The target is a Cupin type-1 domain-containing protein from Paracoccus.

Target sequence: MSAPLLYSNVTPMRGEAAAQWFITTFAVNGWSGAWRGPIDEAPHYHLNSHKVLGIFEGEADLQFGGPGGQVLRVRAGDVVVIAAGLAHAMIAASDPFEAIGATPGGLRPDLHYGGGAPAPAPLRPRADPVLGPGRGFVA

Starting nanobody, numbered sequentially along the chain: QVQLQESGGGLVQPGGSLRLSCAASGTIDGLSYAGWYRQAPGKERELVASINSFDLADYAESVEGRFTISRDNVKNTLYLQMNSLKPEDTAMYYCRDVATNSWGQGTQVTVSS

Here is the predicted structure of the unmutated complex.
Amino acid sequence: MSAPLLYSNVTPMRGEAAAQWFITTFAVNGWSGAWRGPIDEAPHYHLNSHKVLGIFEGEADLQFGGPGGQVLRVRAGDVVVIAAGLAHAMIAASDPFEAIGATPGGLRPDLHYGGGAPAPAPLRPRADPVLGPGRGFVA
Amino acid sequence: QVQLQESGGGLVQPGGSLRLSCAASGTIDGLSYAGWYRQAPGKERELVASINSFDLADYAESVEGRFTISRDNVKNTLYLQMNSLKPEDTAMYYCRDVATNSWGQGTQVTVSS
Repeated sequence: MSAPLLYSNVTPMRGEAAAQWFITTFAVNGWSGAWRGPIDEAPHYHLNSHKVLGIFEGEADLQFGGPGGQVLRVRAGDVVVIAAGLAHAMIAASDPFEAIGATPGGLRPDLHYGGGAPAPAPLRPRADPVLGPGRGFVA
Repeated sequence: QVQLQESGGGLVQPGGSLRLSCAASGTIDGLSYAGWYRQAPGKERELVASINSFDLADYAESVEGRFTISRDNVKNTLYLQMNSLKPEDTAMYYCRDVATNSWGQGTQVTVSS
């Protein structure tokens, strides 16, 4: 999978209210184990799990697929769904920039550096983290 | 392709009410995650109300308690009931289906004395 799913501006909440909205929304759709953390500036990927990010403060440029890959600007209110194996890196960010991460079943994502690799058998989610069953990531 | 058409905008006095409608066509499944956005002149488009696939609604702080979003999946129509309108609610209002990233053409709401 060479590109993430971007759902721009899908919650009216901001700041801590948005963080809680993302935690709750993702968890209802089976994406749990939520954390707050930076996004690594080096290209990296996860083989064991897909990942969702909900941006609740600031904005950033995220690059996918390694150097030369697609760059997406994300900002508060946005959601990005990143398939297992897809490399991503935060190449620029506002101060502050904050996001909620979560995974199907709450799996702790493994960490690999590089341009990506085919994921052999990531846990398949039953629902899209925003749109729910049968749509988006799981359509 | 999902096509969206807003209606129900107009001129209203402060404290008044309007009900916006957004008719969806070109979909069998209906709207799954939808919202009302608004854009005042010179400002960025903002989300004021959303309703998710479980019929849970969220509102911007500026409209909480005054606006109510609802959805009729039989009619494929999204609604925004706007009460206690203020001059700062003046904007072009758009509906959006997030799943298809489809937007309507907008309906103007003007609140002035």

All structures and binding outcomes here are computed predictions, not measurements.

## Mutant 1: R96Y+V98D

In silico, R96Y+V98D should sharply lower affinity for the target. In the starting binder's CDR3, Arg96 hydrogen-bonds to the backbone of target Ser8, and Val98 rests against target Val10 and Leu131. The mutant cannot be placed reliably on the target, so its contacts are unknown. A carboxylate between two hydrophobic side chains is plausibly costly, as is losing the arginine, but the effects cannot be separated. The starting design remains the current lead.

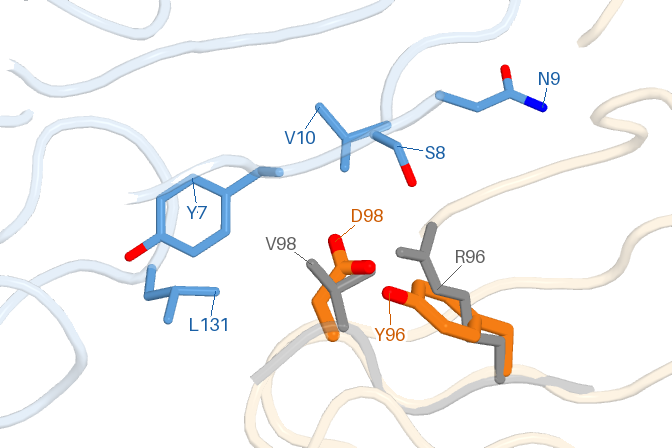
R96Y+V98D laid onto the starting pose near target Ser8, Val10 and Leu131, with old side chains gray, new ones orange and target residues blue. Only one of the repeated predictions is pictured each time, with dashes for its possible hydrogen bonds; a bond that most other predictions lack is treated as absent in the text.

## Mutant 2: F54G+R96Y

Versus the current lead, F54G+R96Y is predicted to bind far worse. Glycine removes the CDR2 ring that lies against target Val28, while tyrosine again replaces the arginine bonded to target Ser8. No convincing complex emerges. Both mutants containing R96Y fare badly, which casts suspicion on that substitution without isolating it.

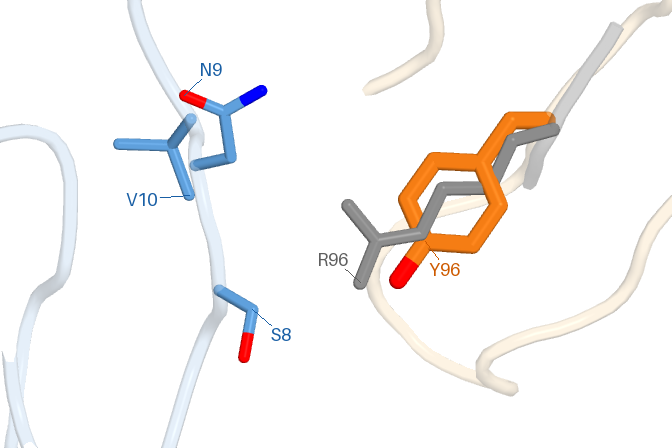
R96Y beside target Ser8, Asn9 and Val10.

## Mutant 3: V98M

V98M is a large predicted loss for binding. Methionine keeps this CDR3 position hydrophobic, yet the binder no longer has a dependable placement. The likely lesson concerns shape: the surface formed by target Val10 and Leu131 seems to suit compact, branched valine better than a long, flexible chain.

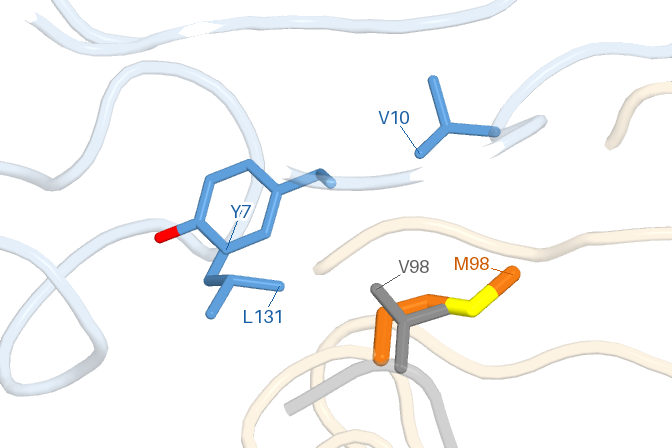
V98M with target Tyr7, Val10 and Leu131.

## Mutant 4: D58S

Adding D58S to the binder should make binding much tighter in the model. In CDR2, Asp58 touches target Pro12, Met13 and Trp21 and hydrogen-bonds to the tryptophan. Ser58 keeps all three neighbors but bonds to target Thr11 instead.

The surroundings also change. Binder Tyr33 gains a hydrogen bond to target Trp21, binder Asn52 settles against the same ring, and binder Ser50 bonds to the backbone of target Val10. A small, neutral side chain probably costs less to bury in this largely nonpolar patch than a charged one. This mutant becomes the current lead.

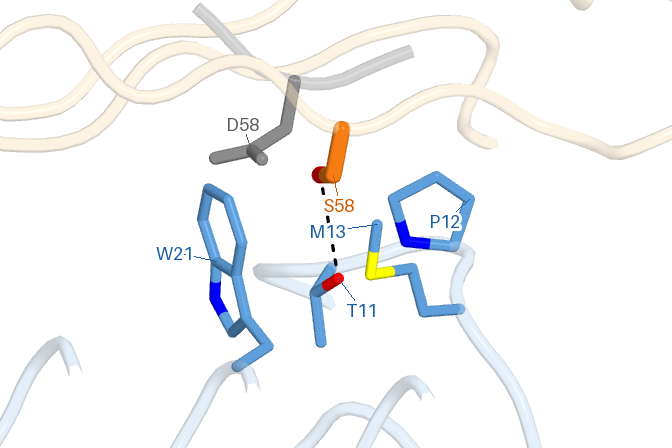
D58S among target Thr11, Pro12, Met13 and Trp21.

## Mutant 5: G30S

Against the target, the G30S variant is predicted to perform on par with the current lead. The backbone of Gly30, in CDR1, hydrogen-bonds to target Arg135, whereas Ser30 makes no persistent contact. Binder Ser32 also stops packing against that arginine, and binder Val98 loses contact with target Tyr7. These contacts appear to be dispensable, but G30S offers no advantage and is not kept.

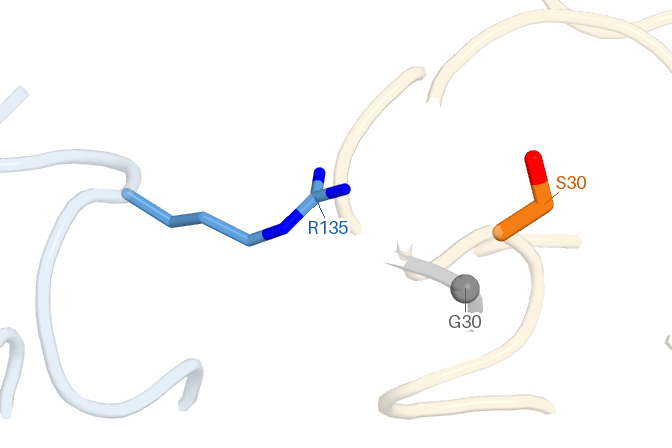
G30S near target Arg135.

## Mutant 6: L56E

In silico, L56E should greatly lower affinity for the target. Leu56, in CDR2, lies against target Trp21, and glutamate finds no lasting partner in its place. The exchange probably gives up useful hydrophobic cover of the indole ring for a charge that prefers water. Leucine stays.

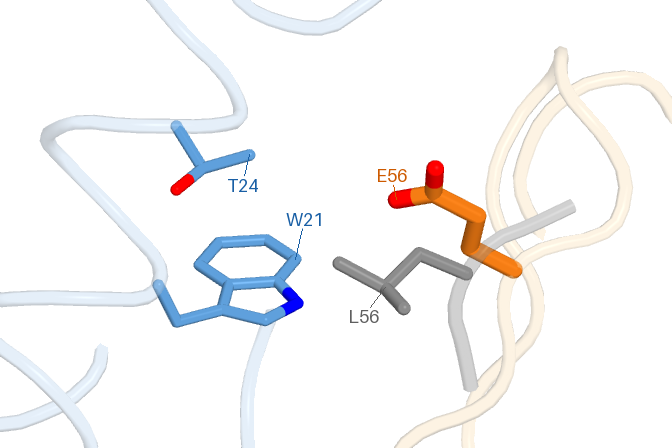
L56E beside target Trp21 and Thr24.

## Mutant 7: S32N+Y33T

Versus the current lead, S32N+Y33T is expected to bind about equally well. In CDR1, Tyr33 touches target Val10 and Val130 and hydrogen-bonds to target Trp21 and the Val10 backbone. Thr33 retains only the Val130 contact.

Next door, Asn32 trades serine's hydrogen bond with target Arg135 for one to the backbone of target Leu131, and packs against both. Binder Leu56 also reaches target Thr24. These gains may offset the missing ring, though neither substitution is tested alone. The current lead is unchanged.

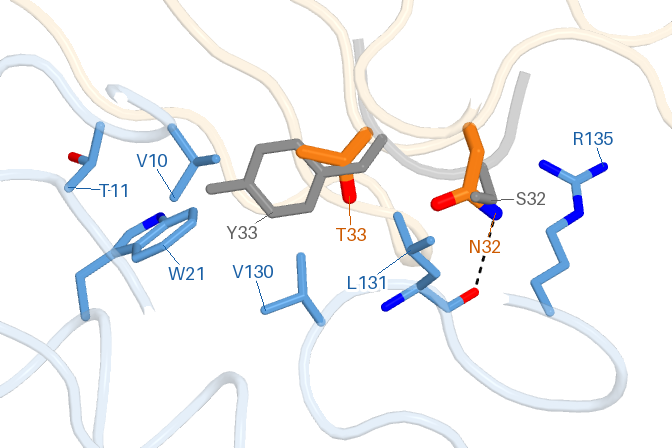
S32N+Y33T with target Val10, Trp21, Val130, Leu131 and Arg135.

## Mutant 8: N52Y+Y59L

N52Y+Y59L is a major loss for computed binding. In CDR2, Asn52 sits against target Trp21 and hydrogen-bonds to target Thr25, while Tyr59 only grazes target Pro12. The mutant yields no trustworthy bound structure. A bulky ring at position 52 could crowd the target helix, but a structural role for binder Tyr59 cannot be excluded. Neither substitution is kept.

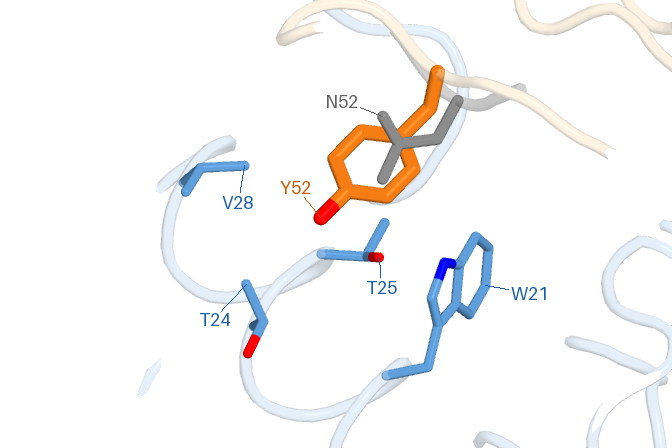
N52Y facing target Trp21, Thr24, Thr25 and Val28.

## Mutant 9: S32V+S53T

Adding S32V+S53T to the binder is predicted to make binding tighter. In CDR1, Val32 gives up serine's hydrogen bond to target Arg135 but still leans on that residue. In CDR2, Ser53 merely brushes target Asn29, Val130, Leu131 and Gly132, whereas Thr53 packs against Leu131. Threonine's extra methyl group plausibly improves the fit with this nonpolar side chain, although the gain belongs to the pair. Both join D58S in the current lead.

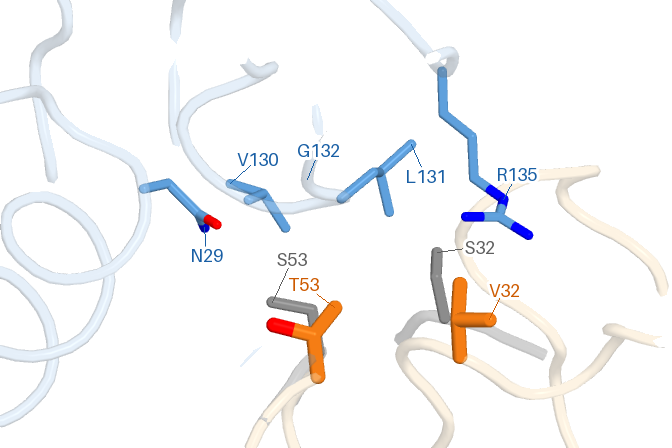
S32V+S53T near target Asn29, Val130, Leu131, Gly132 and Arg135.

## Mutant 10: Y33S+S50H

Against the target, the Y33S+S50H variant is modelled to perform worse than the current lead. Binder Ser33 loses tyrosine's hydrogen bonds and its packing with target Val10, Trp21 and Val130, and only skims target Val130 and Leu131. In CDR2, His50 preserves serine's bond to the Val10 backbone and adds contact with Val10 and Trp21.

Elsewhere, binder Leu47 parts from target Val10 and binder Ser58 from target Trp21. Binder Arg96 gains a bond to target Ser8 but loses one to the backbone of target Asn9. Histidine apparently does not make up for the lost packing, and the pair is dropped.

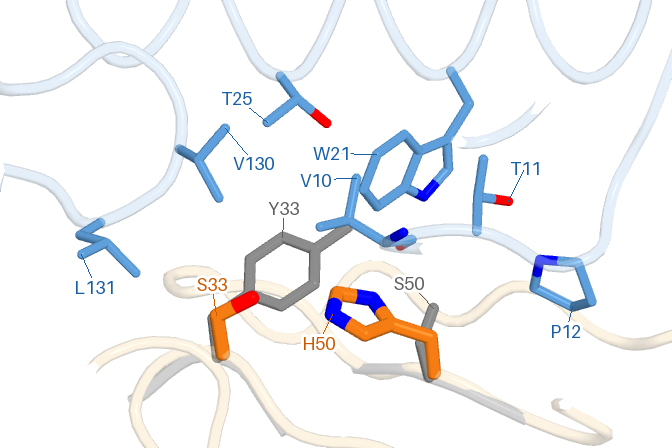
Y33S+S50H with target Val10, Trp21, Val130 and Leu131.

## Mutant 11: Y33F+F54A

In silico, Y33F+F54A should raise affinity for the target. Binder Phe33 lacks tyrosine's two hydrogen bonds but keeps the ring against target Val10, Trp21 and Val130, suggesting that packing matters more here than the hydroxyl. Binder Ala54 still touches target Val28, while giving up phenylalanine's contact with target Asn29.

Binder Thr53 now hydrogen-bonds to that asparagine, and binder Leu56 and Ala60 reach target Thr24 and Pro12, respectively. Trimming the two side chains may let CDR2 seat more closely. Both substitutions are carried into the current lead.

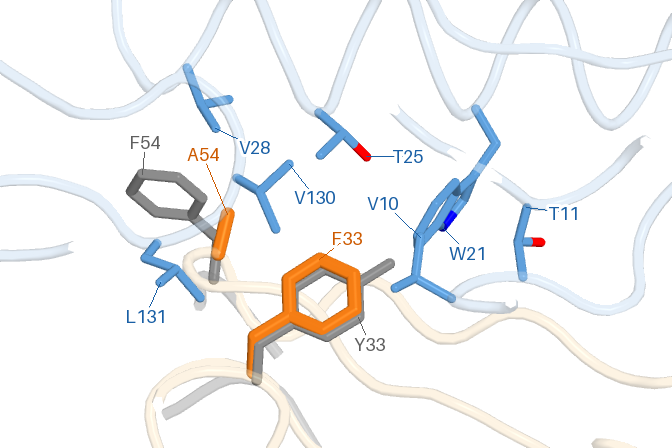
Y33F+F54A with target Val10, Trp21, Val28 and Val130.

## Mutant 12: F33R+L56I

Versus the current lead, F33R+L56I is predicted to bind much worse. Binder Arg33 leaves the patch of target Val10, Trp21 and Val130 and touches target Leu131 instead. Binder Ile56 makes a backbone hydrogen bond to Trp21 but loses leucine's packing against it and target Thr24.

Binder Asn52 gains packing with target Thr25, but binder Thr53 loses Leu131 and binder Arg96 loses its bond to the target Asn9 backbone. Both substitutions strip nonpolar contact from Trp21, a plausible shared cause, and neither is retained.

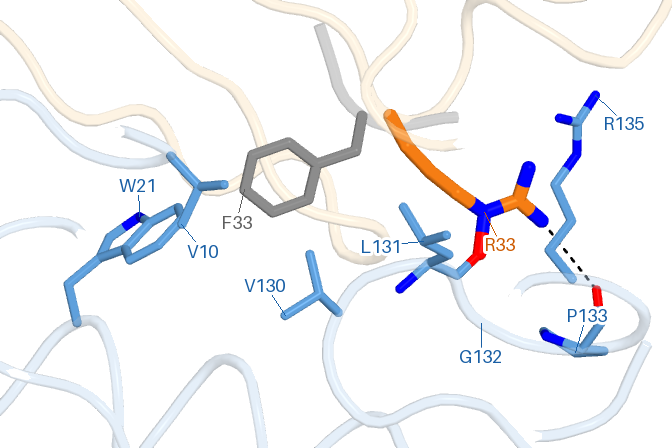
F33R among target Val10, Trp21, Val130 and Leu131.

## Mutant 13: T53S

T53S is a predicted loss for binding. Binder Thr53 hydrogen-bonds to target Asn29 and rests on target Leu131. Serine replaces both contacts with a bond to the backbone of target Val130, and binder Val98 also loses touch with Leu131. This reversion isolates a single methyl group and supports its value in the current lead, so threonine stays.

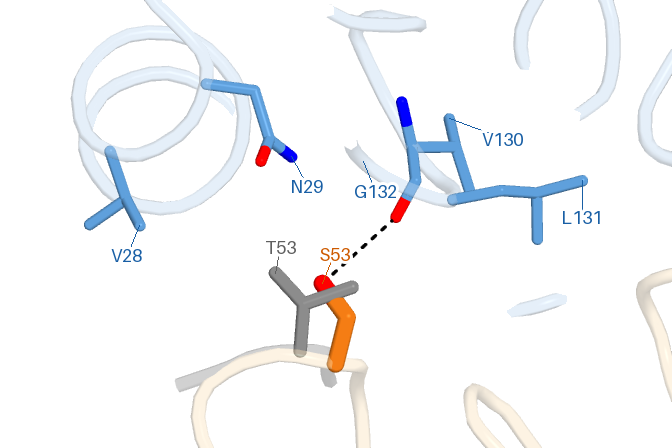
T53S near target Asn29, Val130 and Leu131.

## Mutant 14: S50L+N52E

Adding S50L+N52E to the binder is expected to make binding far weaker. Leucine lacks the hydroxyl of binder Ser50, which bonds to the target Val10 backbone. Glutamate puts a charge where binder Asn52 meets target Trp21 and Thr25. Either could upset the fit of CDR2, but without a reliable model of the complex this remains an inference. The current lead stands.

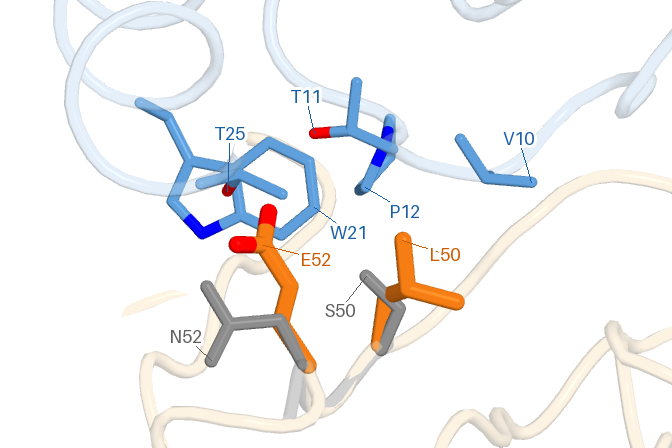
S50L+N52E laid onto the earlier design's pose, beside target Val10, Trp21 and Thr25.

## Mutant 15: S50E+T53L

Against the target, the S50E+T53L variant is predicted to perform far worse than the current lead. No well-defined binding arrangement is found. Charged glutamate cannot donate a hydrogen bond as binder Ser50 can near target Val10, and leucine cannot reproduce the bond from binder Thr53 to target Asn29. Both may also be too large for their sites. Neither is kept.

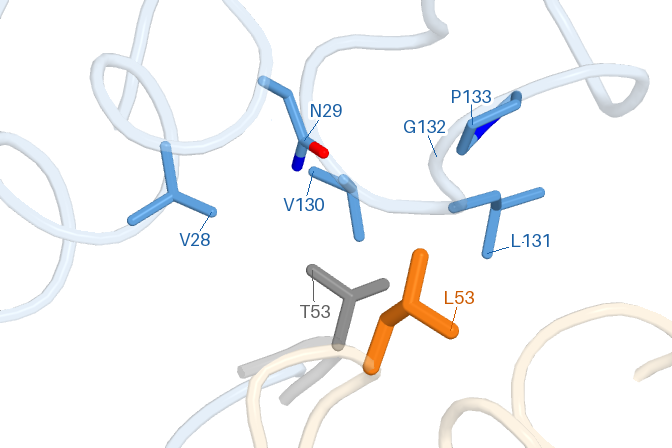
T53L with target Val28, Asn29, Val130 and Leu131.

## The resulting design

The best design overall is S32V+Y33F+S53T+F54A+D58S, which is predicted to bind far better than the starting nanobody.

Final sequence: QVQLQESGGGLVQPGGSLRLSCAASGTIDGLVFAGWYRQAPGKERELVASINTADLASYAESVEGRFTISRDNVKNTLYLQMNSLKPEDTAMYYCRDVATNSWGQGTQVTVSS

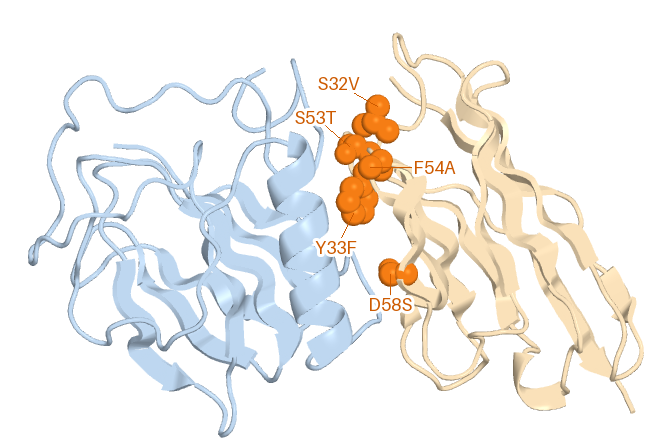
The whole final complex, with the target pale blue, the binder pale orange and side chains that differ from the start as orange spheres.

## What this target wants

The predictions favor nonpolar cover for target Val10, Trp21, Val130 and Leu131. The binder supplies it with phenylalanine at 33, leucine at 56 and compact valine at 98, helped by Ala99 and framework Leu47. The ring at 33 appears useful but not indispensable, since threonine is tolerated alongside S32N.

Around this core, the models prefer small, neutral hydrogen-bonding side chains. Binder Ser50, Asn52, Thr53 and Ser58 pair with the target's Val10 backbone, Thr25, Asn29 and Thr11, respectively. The evidence is cleanest for Ser58 and Thr53, each tested alone. Binder Arg96 holds the backbone of target Ser8 and Asn9, assisted at Asn9 by framework Tyr37, and seems worth preserving. Alanine suffices at binder position 54 alongside Y33F, and the hydrogen bonds from positions 30 and 32 to target Arg135 look optional.

The predictions argue against charge beside the hydrophobic patch, most directly at binder positions 56 and 58, and against lengthening Val98 to methionine. Added bulk or charge at 50, 52 and 53, and charge at 33 or 98, also look unfavorable, though that evidence comes only from paired substitutions.